The binder, an antibody Fv, covers a surface made of the target's N-terminal tail, the short helix that follows it, a strongly charged turn and a tryptophan on a nearby strand. The target is a CRM domain-containing protein from unclassified Euryarchaeota. All structures and outcomes here are computed predictions, and no binding was measured.

Target sequence: MSKGVPKAISKMAKSPALEITLRIGKDGISEPFLSELVDQLKRRDLVKLKANKSISSNRKNRQQMFSEISERVGSTIVFQRGNVAVFWRTSLQ

Starting design: VH: QVQLQESGPGLVAPSQSLSITCTVSGFSLTKYDVNWVRQPPGKGLEWLGMIWSDGDTDYNSALKSRLSISKDNSKSQVFLKMNSLHTDDTARYYCAREVYNQAYYWGQGTTLTVSS VL: DIVLTQSPASLSASVGETVTITCRASGNIEVSVAWYQQKQGKSPQLLVYYIESLVDGVPSRFSGSGSGTQYSLKINSLQPDDFGSYYCQHSFQEPRTFGGGTKLEIK

Predicted structure:
């Protein structure tokens, strides 16, 4: 198996056809949120999530929040734009 | 070196139960998912089910009432159990480990014949 | 359940020809498509994953493509070693399913 992000993964991560299936609400990075994200990443190759306006006030805060999520669930961010990030289930390497 | 090897009874009678063992080496069952796939003689591949690294399971919808997959992480063994055998269950049975959600490492398979 | 309809079921071709095998899904399977080759008497081997990524050691004459519900495996300039059976599979959701297979025979 090759290393790095496969081309089809990168292309789908950027696609507007990929549905948002998880949102970060006013409670922020909560345990129920993380549990749901882990469950989705177990069963899907890509999970697209969106942060609500109330917790994503500027670009640096959004980037830091998504990076924290990535670290806590052990998953790779393969696309991020504004309040949206896409995580790749990398077989959890 | 990753290896998987299936072992089973070879021949069983209809209506009885089957247990096939997949013995693995070169990786931990706590980190990787394992699939079961069968192939009747001269026919295509049929996904039977899987056991996730966390122990959760999923099954082929048509067979799930008769199937049970379990594992012993410390013995590096995965078990496929099937009840109420029919002659149609005659097939070669494979276990396979995933990489990127794809069955990359396969065992050689073991043949089960269901006959009176 | 997502059903994969693979065509053709069998195909005769000569060394040097180019063939295409198709796999149609009953629902969107995004990137979660793999192709397997099985030579007679052997275990299946993964050829292609994530639509178009080749497993290391698979010749570049193999290529995968597709999106949504339509996927293809193309084999350019067939070699004797390429004859056997081919299966698509999705891993988008459980249960995972294989296509019905394509037997590729020498003409």

Residues are numbered sequentially along each chain. Binder residues are marked VH or VL, and the parent is the best design so far.

## VH Asn101Asp

In CDR-H3, VH Asn101 hydrogen-bonds to target Asp45 and Arg89. The design with aspartate here is predicted to bind far more weakly. No reliable pose emerges, but repulsion from target Asp45 is a likely cause.

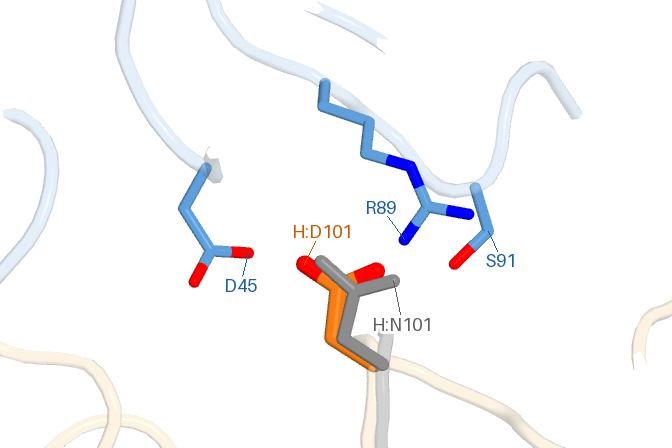
VH Asn101Asp on the parent's pose near target Asp45, Arg89 and Ser91, with the old side chain gray, the new one orange and the target blue. Throughout, dashed lines are the polar contacts of just the one model drawn; the text follows the consensus of the predictions, so the two can differ.

## VL Ser53Pro

VL Ser53, in CDR-L2, only grazes target Pro6. The calculation strongly disfavors proline. It lies against target Pro6, but the pose shifts, breaking the VH Asp33 salt bridge to target Arg89 and a VL Tyr49 hydrogen bond to target Ser2. Proline's constrained backbone may distort the loop.

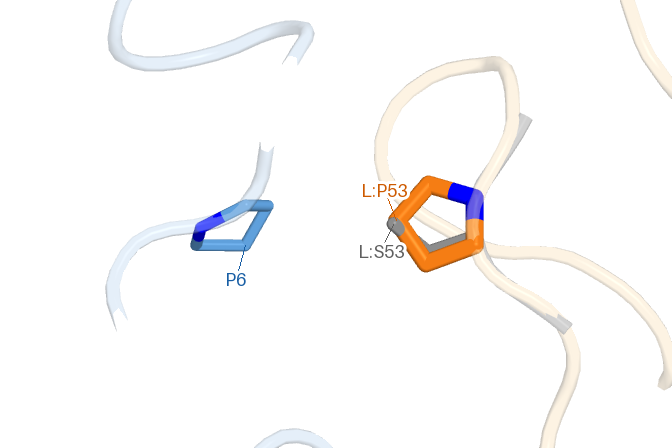
VL Ser53Pro beside target Pro6.

## VL Asp56Gly

VL Asp56 rests against target Met1. With glycine, the design ranks about the same. The Met1 contact fades and VL Tyr49 loses a hydrogen bond to target Ser2, suggesting that neither matters much.

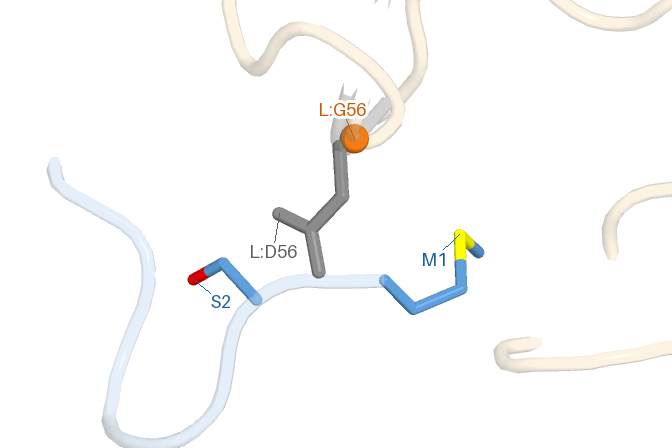
VL Asp56Gly near target Met1 and Ser2.

## VL Tyr50Asn

The ring of VL Tyr50, in CDR-L2, touches target Pro6, Ile9, Asp45 and Trp88, and the residue hydrogen-bonds to the last two. With asparagine, the modelled interaction gets much weaker. The pose is uncertain, but a short amide probably cannot fill the ring's partly hydrophobic site.

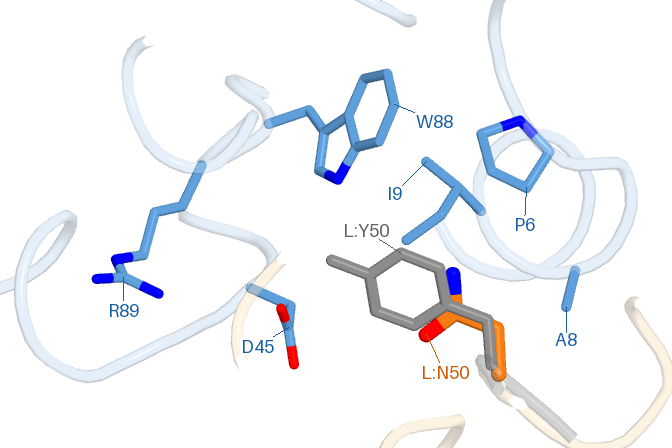
VL Tyr50Asn on the parent's pose among target Pro6, Ile9, Asp45 and Trp88.

## VL Ser32Tyr

VL Ser32, in CDR-L1, hydrogen-bonds to target Asp45. The tyrosine design badly underperforms in silico and has no dependable pose. A broad, rigid ring may not fit this close to the target's turn.

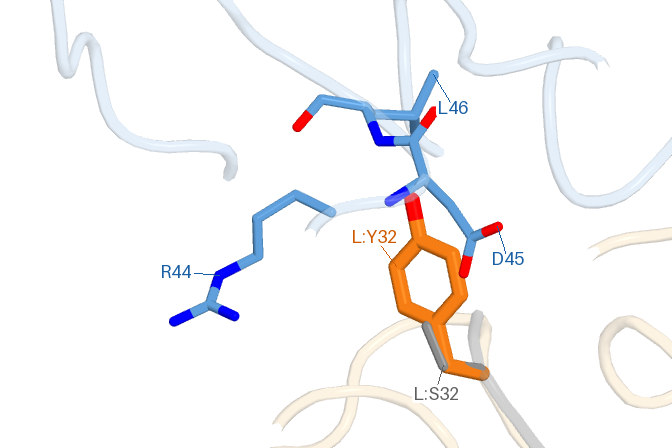
VL Ser32Tyr on the parent's pose beside target Arg44, Asp45 and Leu46.

## VL Ser91Glu

In CDR-L3, VL Ser91 makes only glancing contact with target Asp45. Glutamate here ranks far worse. The model settles on no clear pose, plausibly because the replacement crowds Asp45 with a like charge.

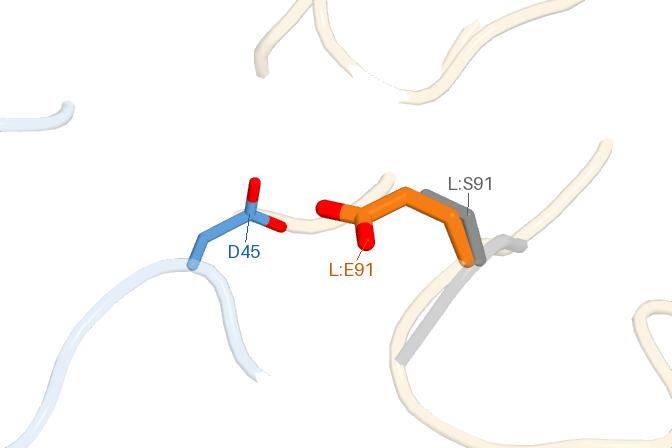
VL Ser91Glu on the parent's pose near target Asp45.

## VH Tyr100Arg

VH Tyr100, in CDR-H3, lies against target Met1, Trp88 and Thr90. The arginine design is predicted to bind more tightly and becomes the parent. Arginine keeps the Trp88 contact and hydrogen-bonds to the backbone of target Ser2. Pairing the two may suit a long side chain with a polar tip, and it apparently outweighs losses elsewhere, including the VH Asp56 salt bridge to target Arg43.

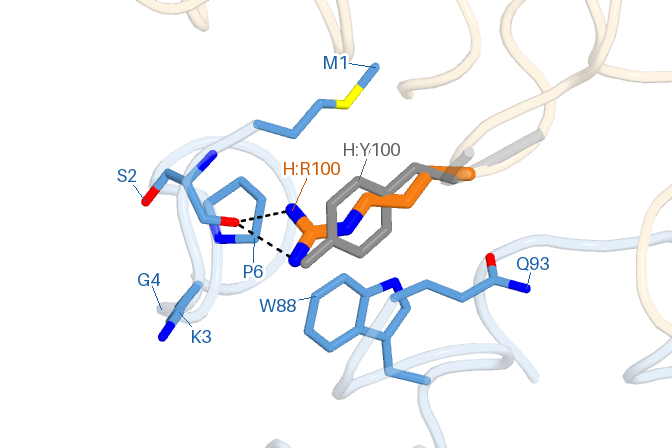
VH Tyr100Arg with target Met1, Ser2 and Trp88.

## VL Glu30Trp

VL Glu30, in CDR-L1, brushes target Met12 and Leu18. Tryptophan is disfavored by the calculation. It contacts target Met12 and Ala17, and VH gains some interactions, but VL Phe92 slips off target Arg44 and VL Tyr49 loses its bond to the target Ser2 backbone. The added bulk may unsettle VL.

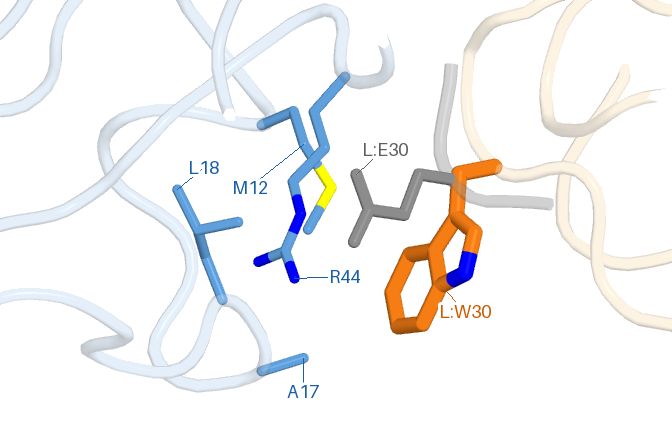
VL Glu30Trp near target Met12, Ala17, Leu18 and Arg44.

## VH Lys31Arg

VH Lys31, in CDR-H1, has no lasting contact with the target. Arginine leaves the modelled interaction essentially unchanged. It finds no partner either, which probably explains the result, though VH Tyr104 loses touch with target Met1.

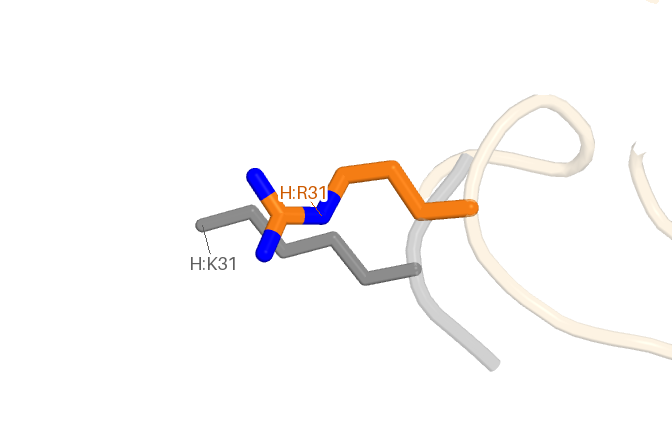
VH Lys31Arg, with no target residue close enough to draw.

## VH Asp56Gln

In the parent, VH Asp56 of CDR-H2 forms a salt bridge with target Lys42. The glutamine design performs comparably in silico. Its amide hydrogen-bonds to target Lys42 and Arg43, so a neutral polar group seems sufficient.

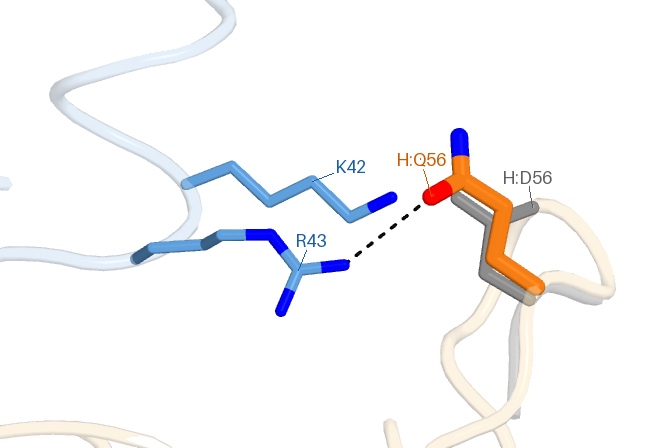
VH Asp56Gln with target Lys42 and Arg43.

## VH Asp33Glu

VH Asp33, in CDR-H1, is salt-bridged to target Arg89. The calculation has no clear preference between it and glutamate. The bridge survives the extra length, and added contacts from VH Asn101 and VL Asp56 bring no evident gain.

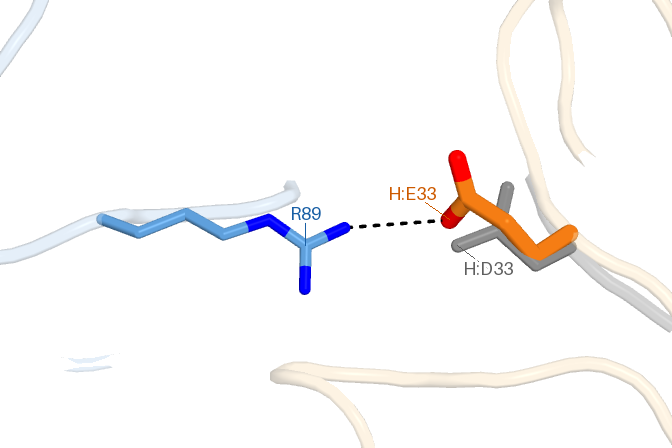
VH Asp33Glu with target Arg89.

## VH Asn101Arg

VH Asn101 still hydrogen-bonds to target Asp45 and Arg89. The arginine design outperforms the parent in silico and takes its place. Arginine runs along the target's turn, hydrogen-bonding to the backbone of Lys42 and Arg43 and forming a salt bridge with Asp45. VL Glu52 also reaches target Lys7. Given the aspartate result, complementing Asp45 probably matters here.

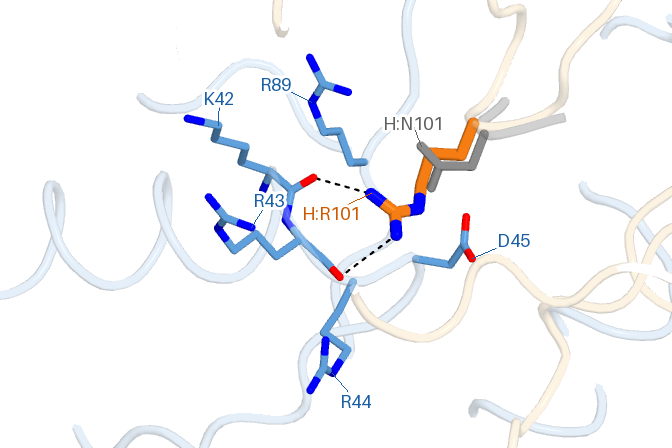
VH Asn101Arg with target Lys42, Arg43, Arg44, Asp45 and Arg89.

## VL Ser32Lys

VL Ser32 retains its hydrogen bond to target Asp45. With lysine, predicted binding is about the same. Lysine touches Asp45 and bonds to the backbone of target Arg44, and VH picks up other contacts, but VH Arg101 loses its salt bridge. Unlike tyrosine, the flexible chain seems to fit, though it may compete with VH Arg101.

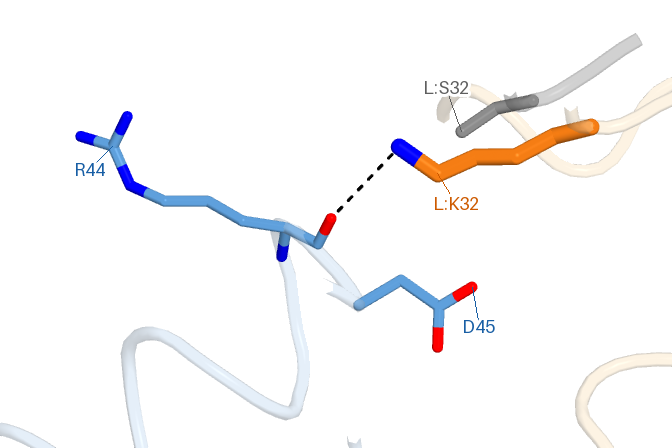
VL Ser32Lys with target Arg44 and Asp45.

## VH Trp52Glu

VH Trp52, in CDR-H2, lies against target Lys42 and Arg43. The glutamate design ranks much worse. It forms a salt bridge with Lys42, but the ring's contacts vanish, as does the VL Glu94 bridge to Arg43. An aromatic face probably supports these long basic side chains better than another acid does.

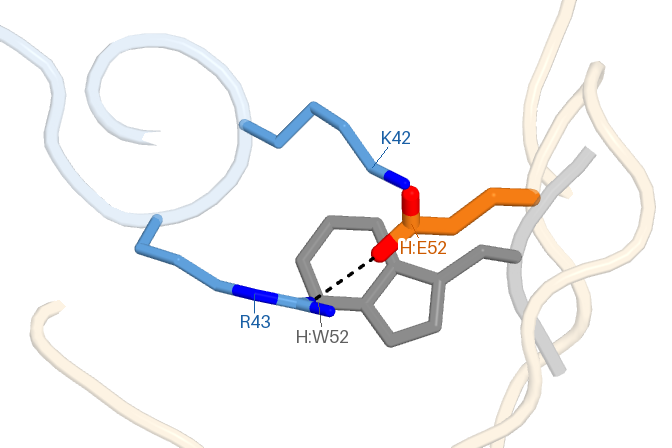
VH Trp52Glu with target Lys42 and Arg43.

## VL Tyr50Asp

VL Tyr50 still spans target Pro6, Ile9, Asp45 and Trp88. Aspartate is predicted to bind far more weakly. It keeps only the Ile9 contact and puts a like charge near Asp45, while VH Arg101 loses contacts along the turn. Since neutral asparagine fares badly too, losing the tyrosine is probably the main cost.

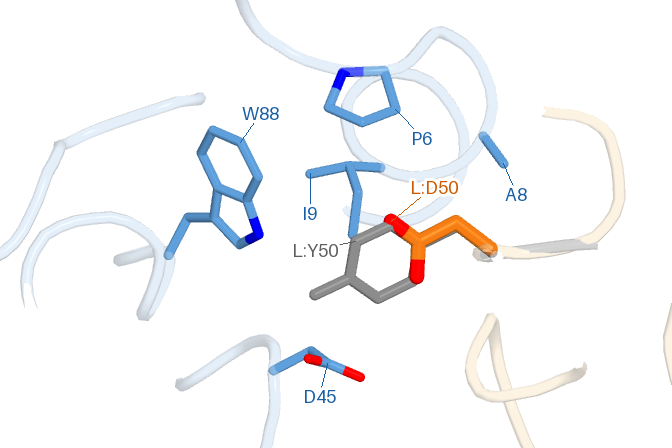
VL Tyr50Asp among target Pro6, Ile9, Asp45 and Trp88.

## What the target wants

The best design carries VH Tyr100Arg and VH Asn101Arg. It ranks far better than the start, and its interface is predicted with confidence.

Final design: VH: QVQLQESGPGLVAPSQSLSITCTVSGFSLTKYDVNWVRQPPGKGLEWLGMIWSDGDTDYNSALKSRLSISKDNSKSQVFLKMNSLHTDDTARYYCAREVRRQAYYWGQGTTLTVSS VL: DIVLTQSPASLSASVGETVTITCRASGNIEVSVAWYQQKQGKSPQLLVYYIESLVDGVPSRFSGSGSGTQYSLKINSLQPDDFGSYYCQHSFQEPRTFGGGTKLEIK

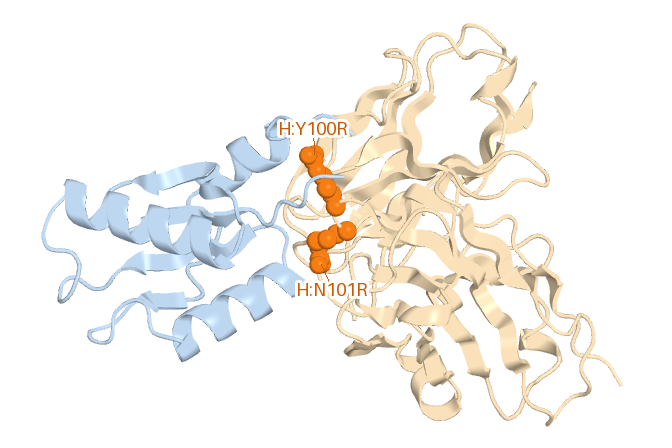
The final complex, with the target pale blue, the binder pale orange and the changed side chains as orange spheres.

The predictions favor tyrosine at VL 50, bridging target Pro6, Ile9, Asp45 and Trp88, and tryptophan at VH 52, against target Lys42 and Arg43. VH Asp54, VH Asp56, VH Asp58 and VL Glu94 meet that basic pair, although glutamine serves equally at VH 56. Arginine is favored at VH 100, reaching target Trp88 and the tail's backbone, and at VH 101, pairing with target Asp45 and the turn's backbone. Serine or lysine suits VL 32, while VH 31, VH 33 and VL 56 tolerate the replacements tried.

The calculation disfavors acids near target Asp45 (VH 101, VL 50 and VL 91), large rings at VL 30 and VL 32, proline at VL 53, and trading VL Tyr50 or VH Trp52 for a smaller polar residue.